# Single-residue edits to a minibinder against an actinomycete acyl carrier protein

The binder covers a mostly helical surface of an acyl carrier protein from Actinomycetes, where aspartate and glutamate side chains lie beside exposed leucine, valine and methionine. The starting design is an 84-residue minibinder that meets this surface with two helices. All structures and all shifts in binding described here come from computation, and none has been checked by experiment.

Target sequence: MRFDGGEEPGERGEIAVYETLKNILVDTLKVAPEQVTPEATKDDLDLDSLAFVELSMVLGKEHGLHISDDELFDMETVGDIVALMEERAGERS

Starting binder sequence: SNFPRELREIIEEEAEEVRRELREVREIHRPVRRIIRRLRRRRERGEGEGEVAEREREAERIADGLRIIYRALFIELFILESLL

Predicted starting complex, target first:
Amino acid sequence: MRFDGGEEPGERGEIAVYETLKNILVDTLKVAPEQVTPEATKDDLDLDSLAFVELSMVLGKEHGLHISDDELFDMETVGDIVALMEERAGERS
Amino acid sequence: SNFPRELREIIEEEAEEVRRELREVREIHRPVRRIIRRLRRRRERGEGEGEVAEREREAERIADGLRIIYRALFIELFILESLL
């Protein structure tokens, strides 16, 4: 059985996007899980422009979210990236 | 996958070569990023003004070129993996 939590619809959607991003940061980009917070910046996580190429490709390939590495790089915090992902996931569902 | 064994093995070998090239680009990019951070701090402290700013821009152009190469390699990897 999958972990979906059964939370409130709006909160559930936000939690799922955050957890998706956190999993990519940890598993693909090798960020320590305890460092991932909504307030964490690129510098806090030691993420460079190449990391955002990887994030962009994983989002497109594994999650159907088409966000360029340039757009991701312009975000300051993890929370900003989550908001961008939520916007794109909501645009033509 | 139903590719003949030899073709599948070639695709797998090419994918692994691309992964190696991705790692190599990252190994070059890392010290370039450190240089950019150092130059930025010096510029912010007013040390060597125009000369430091010029070197910072040169290093940033190198990093951007590496990002472009990295993106192309990642696209190639994605295509190869989709064939497997």

Each design makes one edit to the running best binder and is compared with it.

## Design 1: R26→L

R26→L, in binder helix 1, is predicted to be severely damaging. The arginine forms salt bridges with target D48 and E54 and rests against target L50. With leucine, the binder cannot be placed reliably on the target, so its new contacts are unknown. Loss of the positive charge is a plausible cause, and the starting design remains the running best.

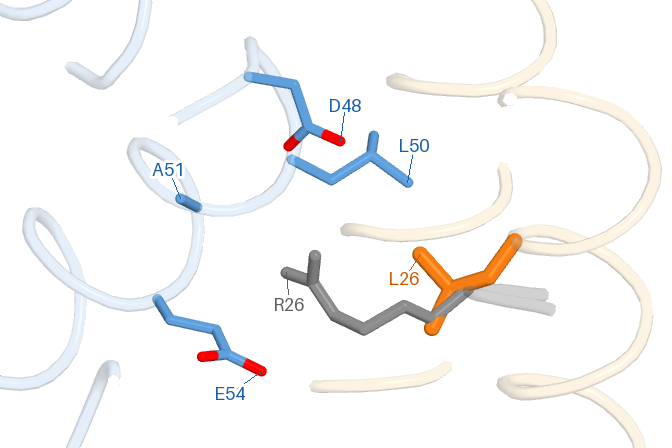
R26→L, with the old side chain in gray, the new one in orange and target D48, L50, A51 and E54 in blue. Each close-up shows one of several predicted models, with close polar atoms joined by dashes; the text follows the consensus of the predictions, so the two can differ.

## Design 2: F74→M

F74→M, in helix 2, is predicted to strengthen binding. Phenylalanine lies against target E54 and M57; methionine keeps these contacts and also reaches target V53, while binder R67 loses touch with target L50. A flexible side chain may fit this patch more easily than a rigid ring. The edit is carried forward.

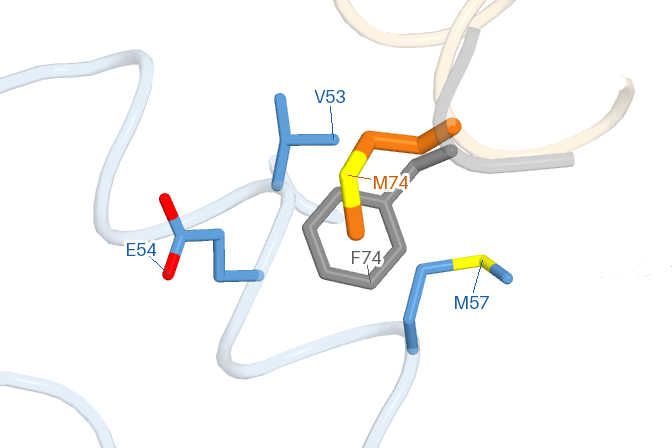
F74→M beside target V53, E54 and M57.

## Design 3: R26→M

The design carrying R26→M ranks far lower than the running best. No reliable bound arrangement emerges once methionine replaces the arginine that pairs with target D48 and E54. As with leucine, a nonpolar chain appears unable to stand in for a cation beside these acids. R26 is retained.

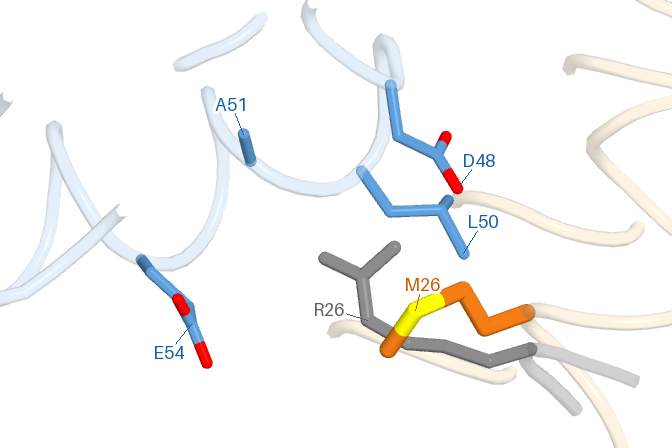
R26→M with target D48, L50, A51 and E54.

## Design 4: R26→K

R26→K is predicted to be tolerated, with little change in rank. Lysine keeps the salt bridge to target E54 but gives up arginine's contacts with target D48 and L50, and a bridge between binder R37 and target D46 also disappears. Set against leucine and methionine, this suggests that charge matters more here than arginine's exact shape. The edit is not adopted.

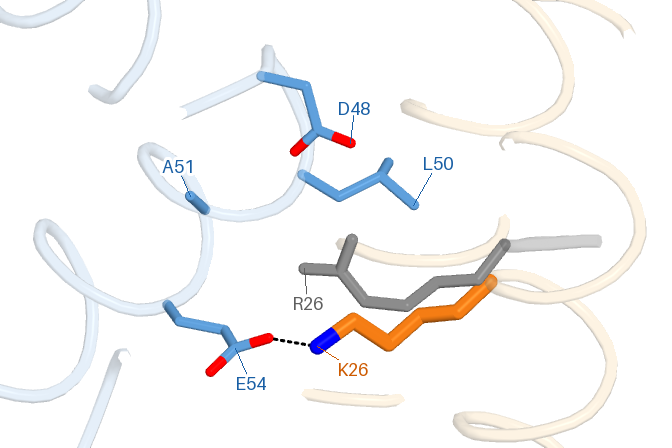
R26→K near target D48, L50, A51 and E54.

## Design 5: R33→H

R33→H, in helix 1, is predicted to be advantageous. Arginine lies along target loop residues D46 and D48, forming a salt bridge with D46 and a hydrogen bond to the L47 backbone. Histidine hydrogen-bonds to D46 and stays against D48, while binder R40 gains a salt bridge to target D43. The shorter side chain may let the helix settle more favorably along the loop. H33 joins M74 in the running best.

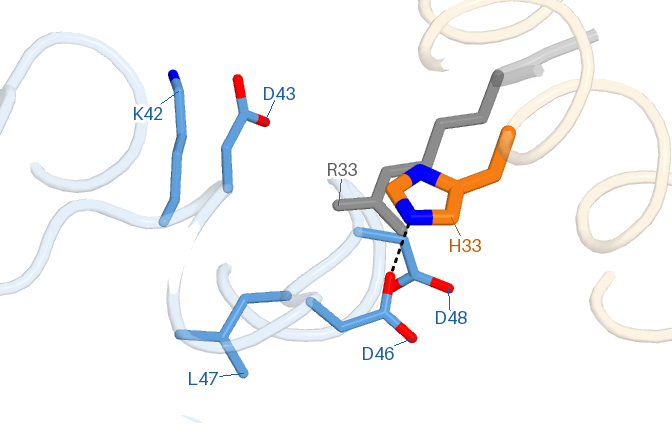
R33→H alongside target K42, D43, D46, L47 and D48.

## Design 6: R37→K

R37→K, in helix 1, leaves predicted binding essentially unchanged. Lysine reproduces arginine's salt bridge with target D46, although binder H33 loses its hydrogen bond to that aspartate. Either cation seems adequate here, and the running best keeps R37.

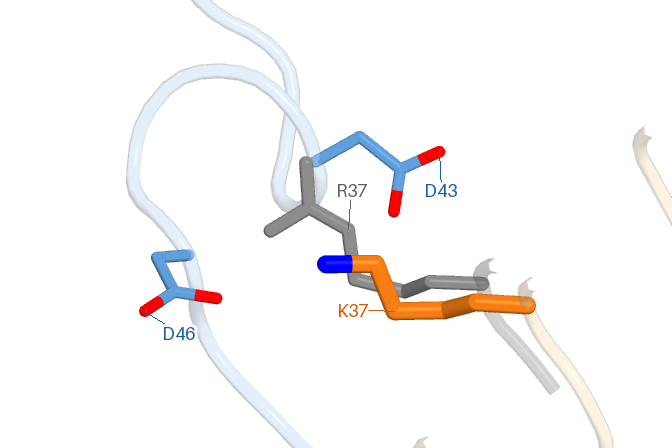
R37→K with target D43 and D46.

## Design 7: R71→E

R71→E, in helix 2, is predicted to weaken binding sharply. Arginine touches target V53 and forms salt bridges with target D69 and D70. Glutamate preserves the V53 contact but brings a negative charge close to D69. Exchanging attraction for repulsion probably accounts for the drop, and the edit is discarded.

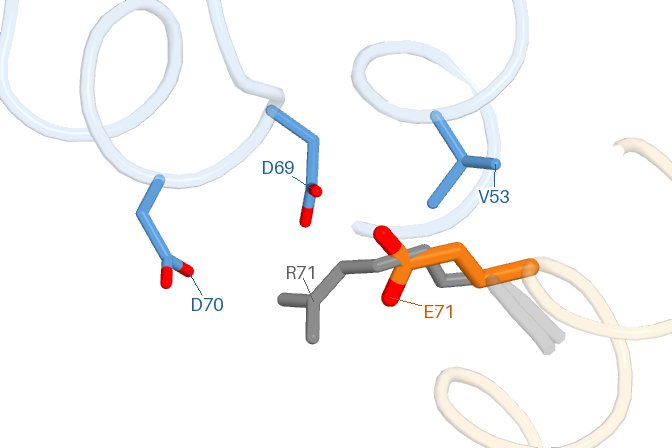
R71→E beside target V53, D69 and D70.

## Design 8: R40→Q

With R40→Q, in helix 1, the design ranks about level with the running best. The salt bridge to target D43 is lost, glutamine finds no lasting partner, and binder H33 no longer hydrogen-bonds to target D46. The D43 bridge therefore seems dispensable, which argues against it as the sole source of the gain from R33→H. R40 stays.

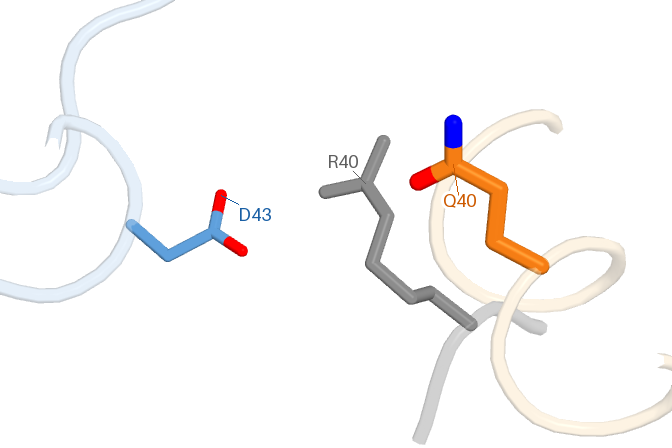
R40→Q and target D43.

## Design 9: R67→G

R67→G, in helix 2, is predicted to be damaging. Arginine lies across target S49, V53 and F73 and pairs with target D69 and D70, whereas glycine only grazes L50 and V53. Binder I75 gains contact with target M57, but binder H33, R71 and M74 lose their interactions with target D46, D70 and V53, respectively. Removing the long cation may loosen the wider interface, and the edit is dropped.

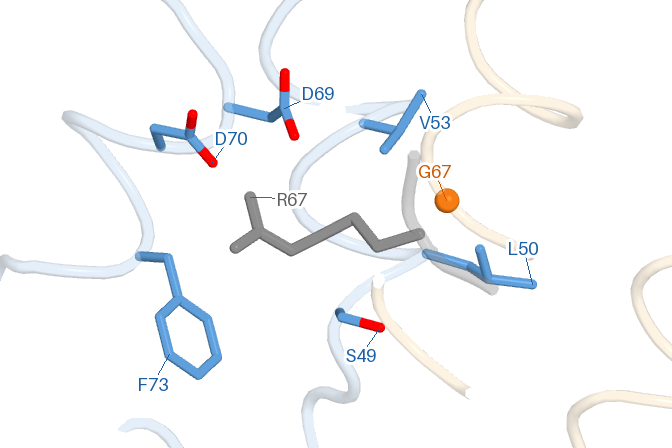
R67→G among target S49, L50, V53, D69, D70 and F73.

## Design 10: H29→K

A large loss of binding is predicted for H29→K, in helix 1. Histidine sits against target D48 and L50 and hydrogen-bonds to target S49. Lysine keeps the L50 contact and forms a salt bridge with D48, but lacks the bond to S49. The compact polar ring may supply a fit that added charge cannot replace, even on an acidic surface. H29 is kept.

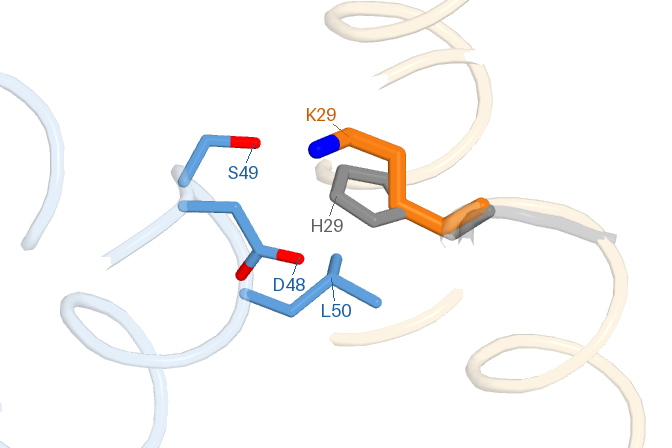
H29→K with target D48, S49 and L50.

## Design 11: R40→G

R40→G is predicted to be tolerated, ranking about the same as the running best. Glycine makes no persistent contact in place of the bridge to target D43. Binder H33 loses its hydrogen bond to target D46, and binder R67 picks up target L50. As with glutamine, the result suggests that this side chain contributes little. The running best is unchanged.

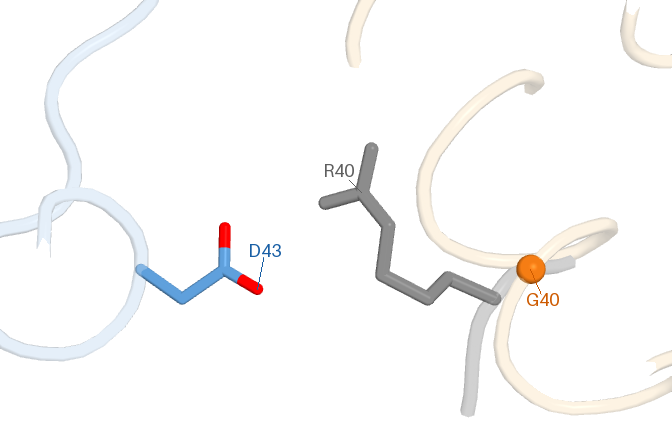
R40→G shown with target D43.

## Design 12: M74→V

M74→V, in helix 2, is neutral for predicted binding. Methionine in the running best contacts target V53 and M57, and valine does the same, while binder R67 gains contact with target L50. A smaller nonpolar side chain apparently covers this patch well enough. M74 remains in place.

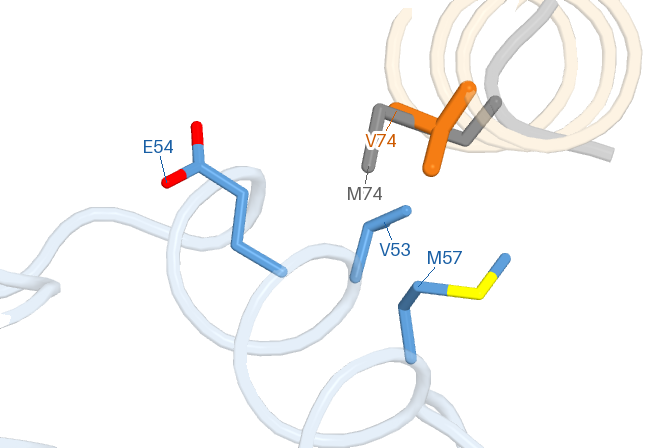
M74→V next to target V53, E54 and M57.

## Design 13: H29→L

The H29→L design ranks lower. Leucine preserves histidine's contacts with target D48 and L50, but its side chain cannot hydrogen-bond to target S49. Binder H33 also loses its bond to target D46, while binder R67 reaches target L50. Both replacements for H29 forfeit the S49 bond, which points to its importance; leucine may cost less than lysine because it better mimics the ring's bulk. The edit is set aside.

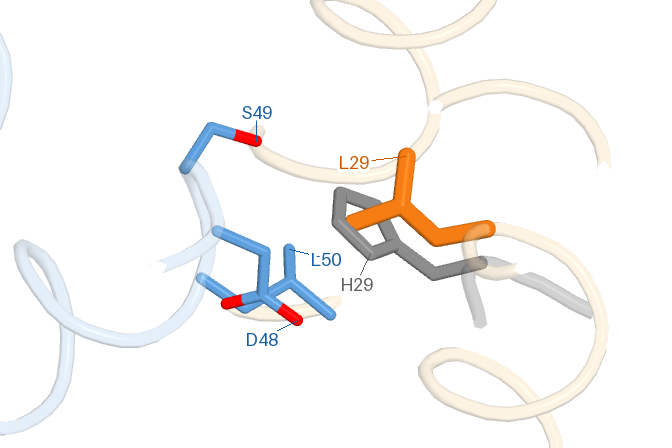
H29→L beside target D48, S49 and L50.

## Design 14: F78→L

F78→L, in helix 2, makes no appreciable difference to the ranking. Phenylalanine leans on target M57 and K61, whereas leucine reaches only K61. The ring's contact with M57 seems expendable, perhaps because binder M74 also covers that residue. The running best retains F78.

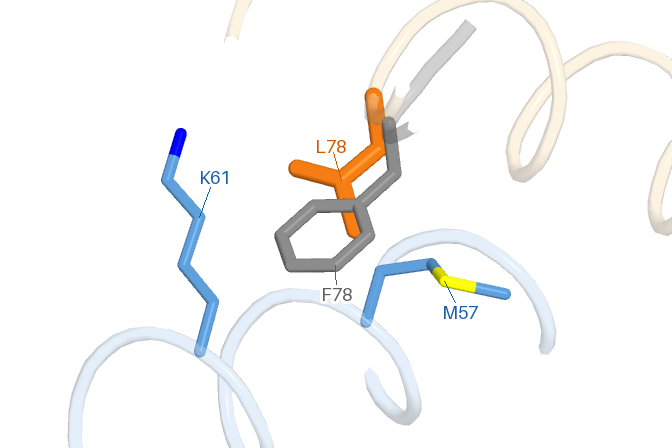
F78→L with target M57 and K61.

## Design 15: Y70→N

Y70→N, in helix 2, is predicted to be highly damaging. Tyrosine covers target L50 and V53 and hydrogen-bonds to target E54. Asparagine retains only the L50 contact, and binder R26 loses its salt bridge to E54. The shorter side chain probably cannot both cover the nonpolar patch and support the polar network around that glutamate. Y70 is retained.

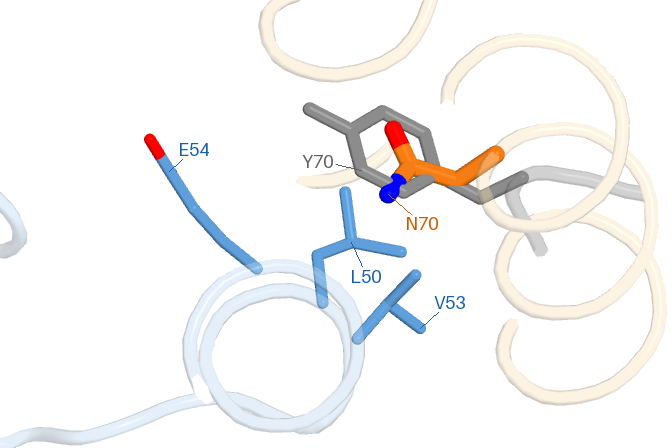
Y70→N near target L50, V53 and E54.

## Design 16: R37→E

R37→E, in helix 1, is predicted to weaken binding. In place of arginine's salt bridge to target D46, glutamate puts a negative charge near target D43 and D46. Binder H33 loses its bond to D46, and binder R67 gains contact with target L50. These secondary changes also occur in neutral designs, so repulsion and the lost bridge are the likelier causes. The edit is not kept.

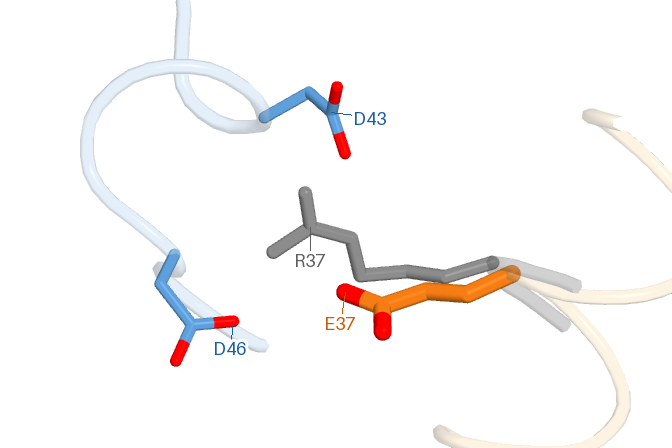
R37→E beside target D43 and D46.

## Design 17: R67→S

R67→S, in helix 2, ranks lower than the running best. Serine hydrogen-bonds to target S49 but lacks arginine's salt bridges to target D69 and D70 and its contacts with V53 and F73. Binder R71 also loses its bridge to D70, while binder E81 gains one to target K61. As with glycine, the new contacts seem insufficient to replace a long cation, and R67 stays.

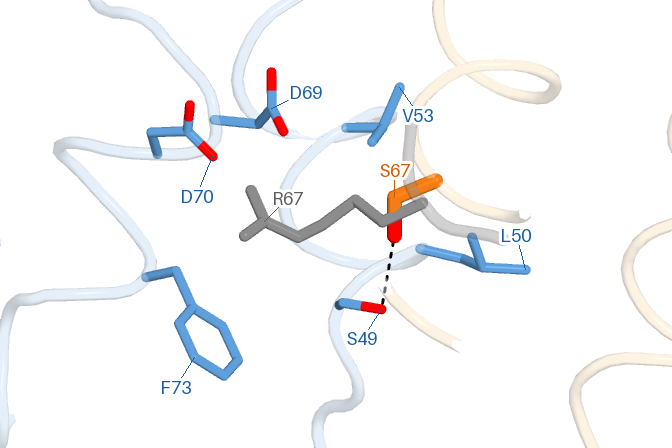
R67→S with target S49, L50, V53, D69, D70 and F73.

## The resulting binder

The best design overall carries F74→M and R33→H. It ranks far higher than the starting design, and its interface is predicted with confidence.

Final binder sequence: SNFPRELREIIEEEAEEVRRELREVREIHRPVHRIIRRLRRRRERGEGEGEVAEREREAERIADGLRIIYRALMIELFILESLL

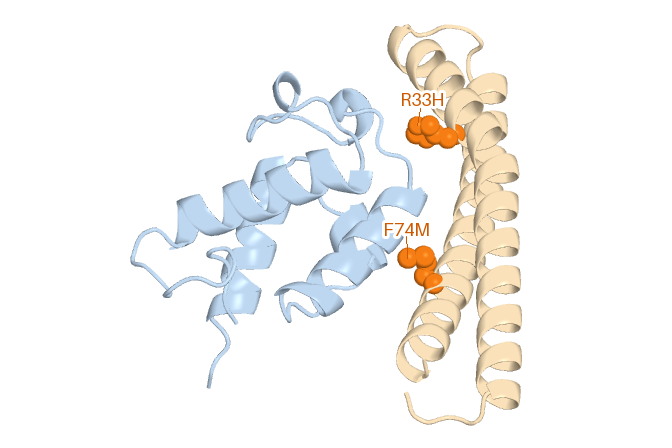
The final complex, with the target in pale blue, the binder in pale orange and the edited side chains H33 and M74 as orange spheres.

## What this target wants from a binder

The predictions favor positive side chains placed against specific target acids: binder position 26 facing D48 and E54, positions 67 and 71 facing D69 and D70, and position 37 facing D46. Lysine serves about as well as arginine at 26 and 37, while arginine is the only cation examined at 67 and 71.

Over the target's nonpolar L50, V53 and M57, the predictions favor binder Y70, which also bonds to target E54, and methionine or valine over phenylalanine at 74. Along the target stretch from D46 to L50, they favor histidine at binder positions 29 and 33, so more positive charge is not always better. Binder position 40 is permissive, and 78 accepts leucine.

The choices to avoid in the binder, on these predictions, are nonpolar residues at 26, acids at 37 or 71, lysine or leucine at 29, and short side chains at 67 or 70.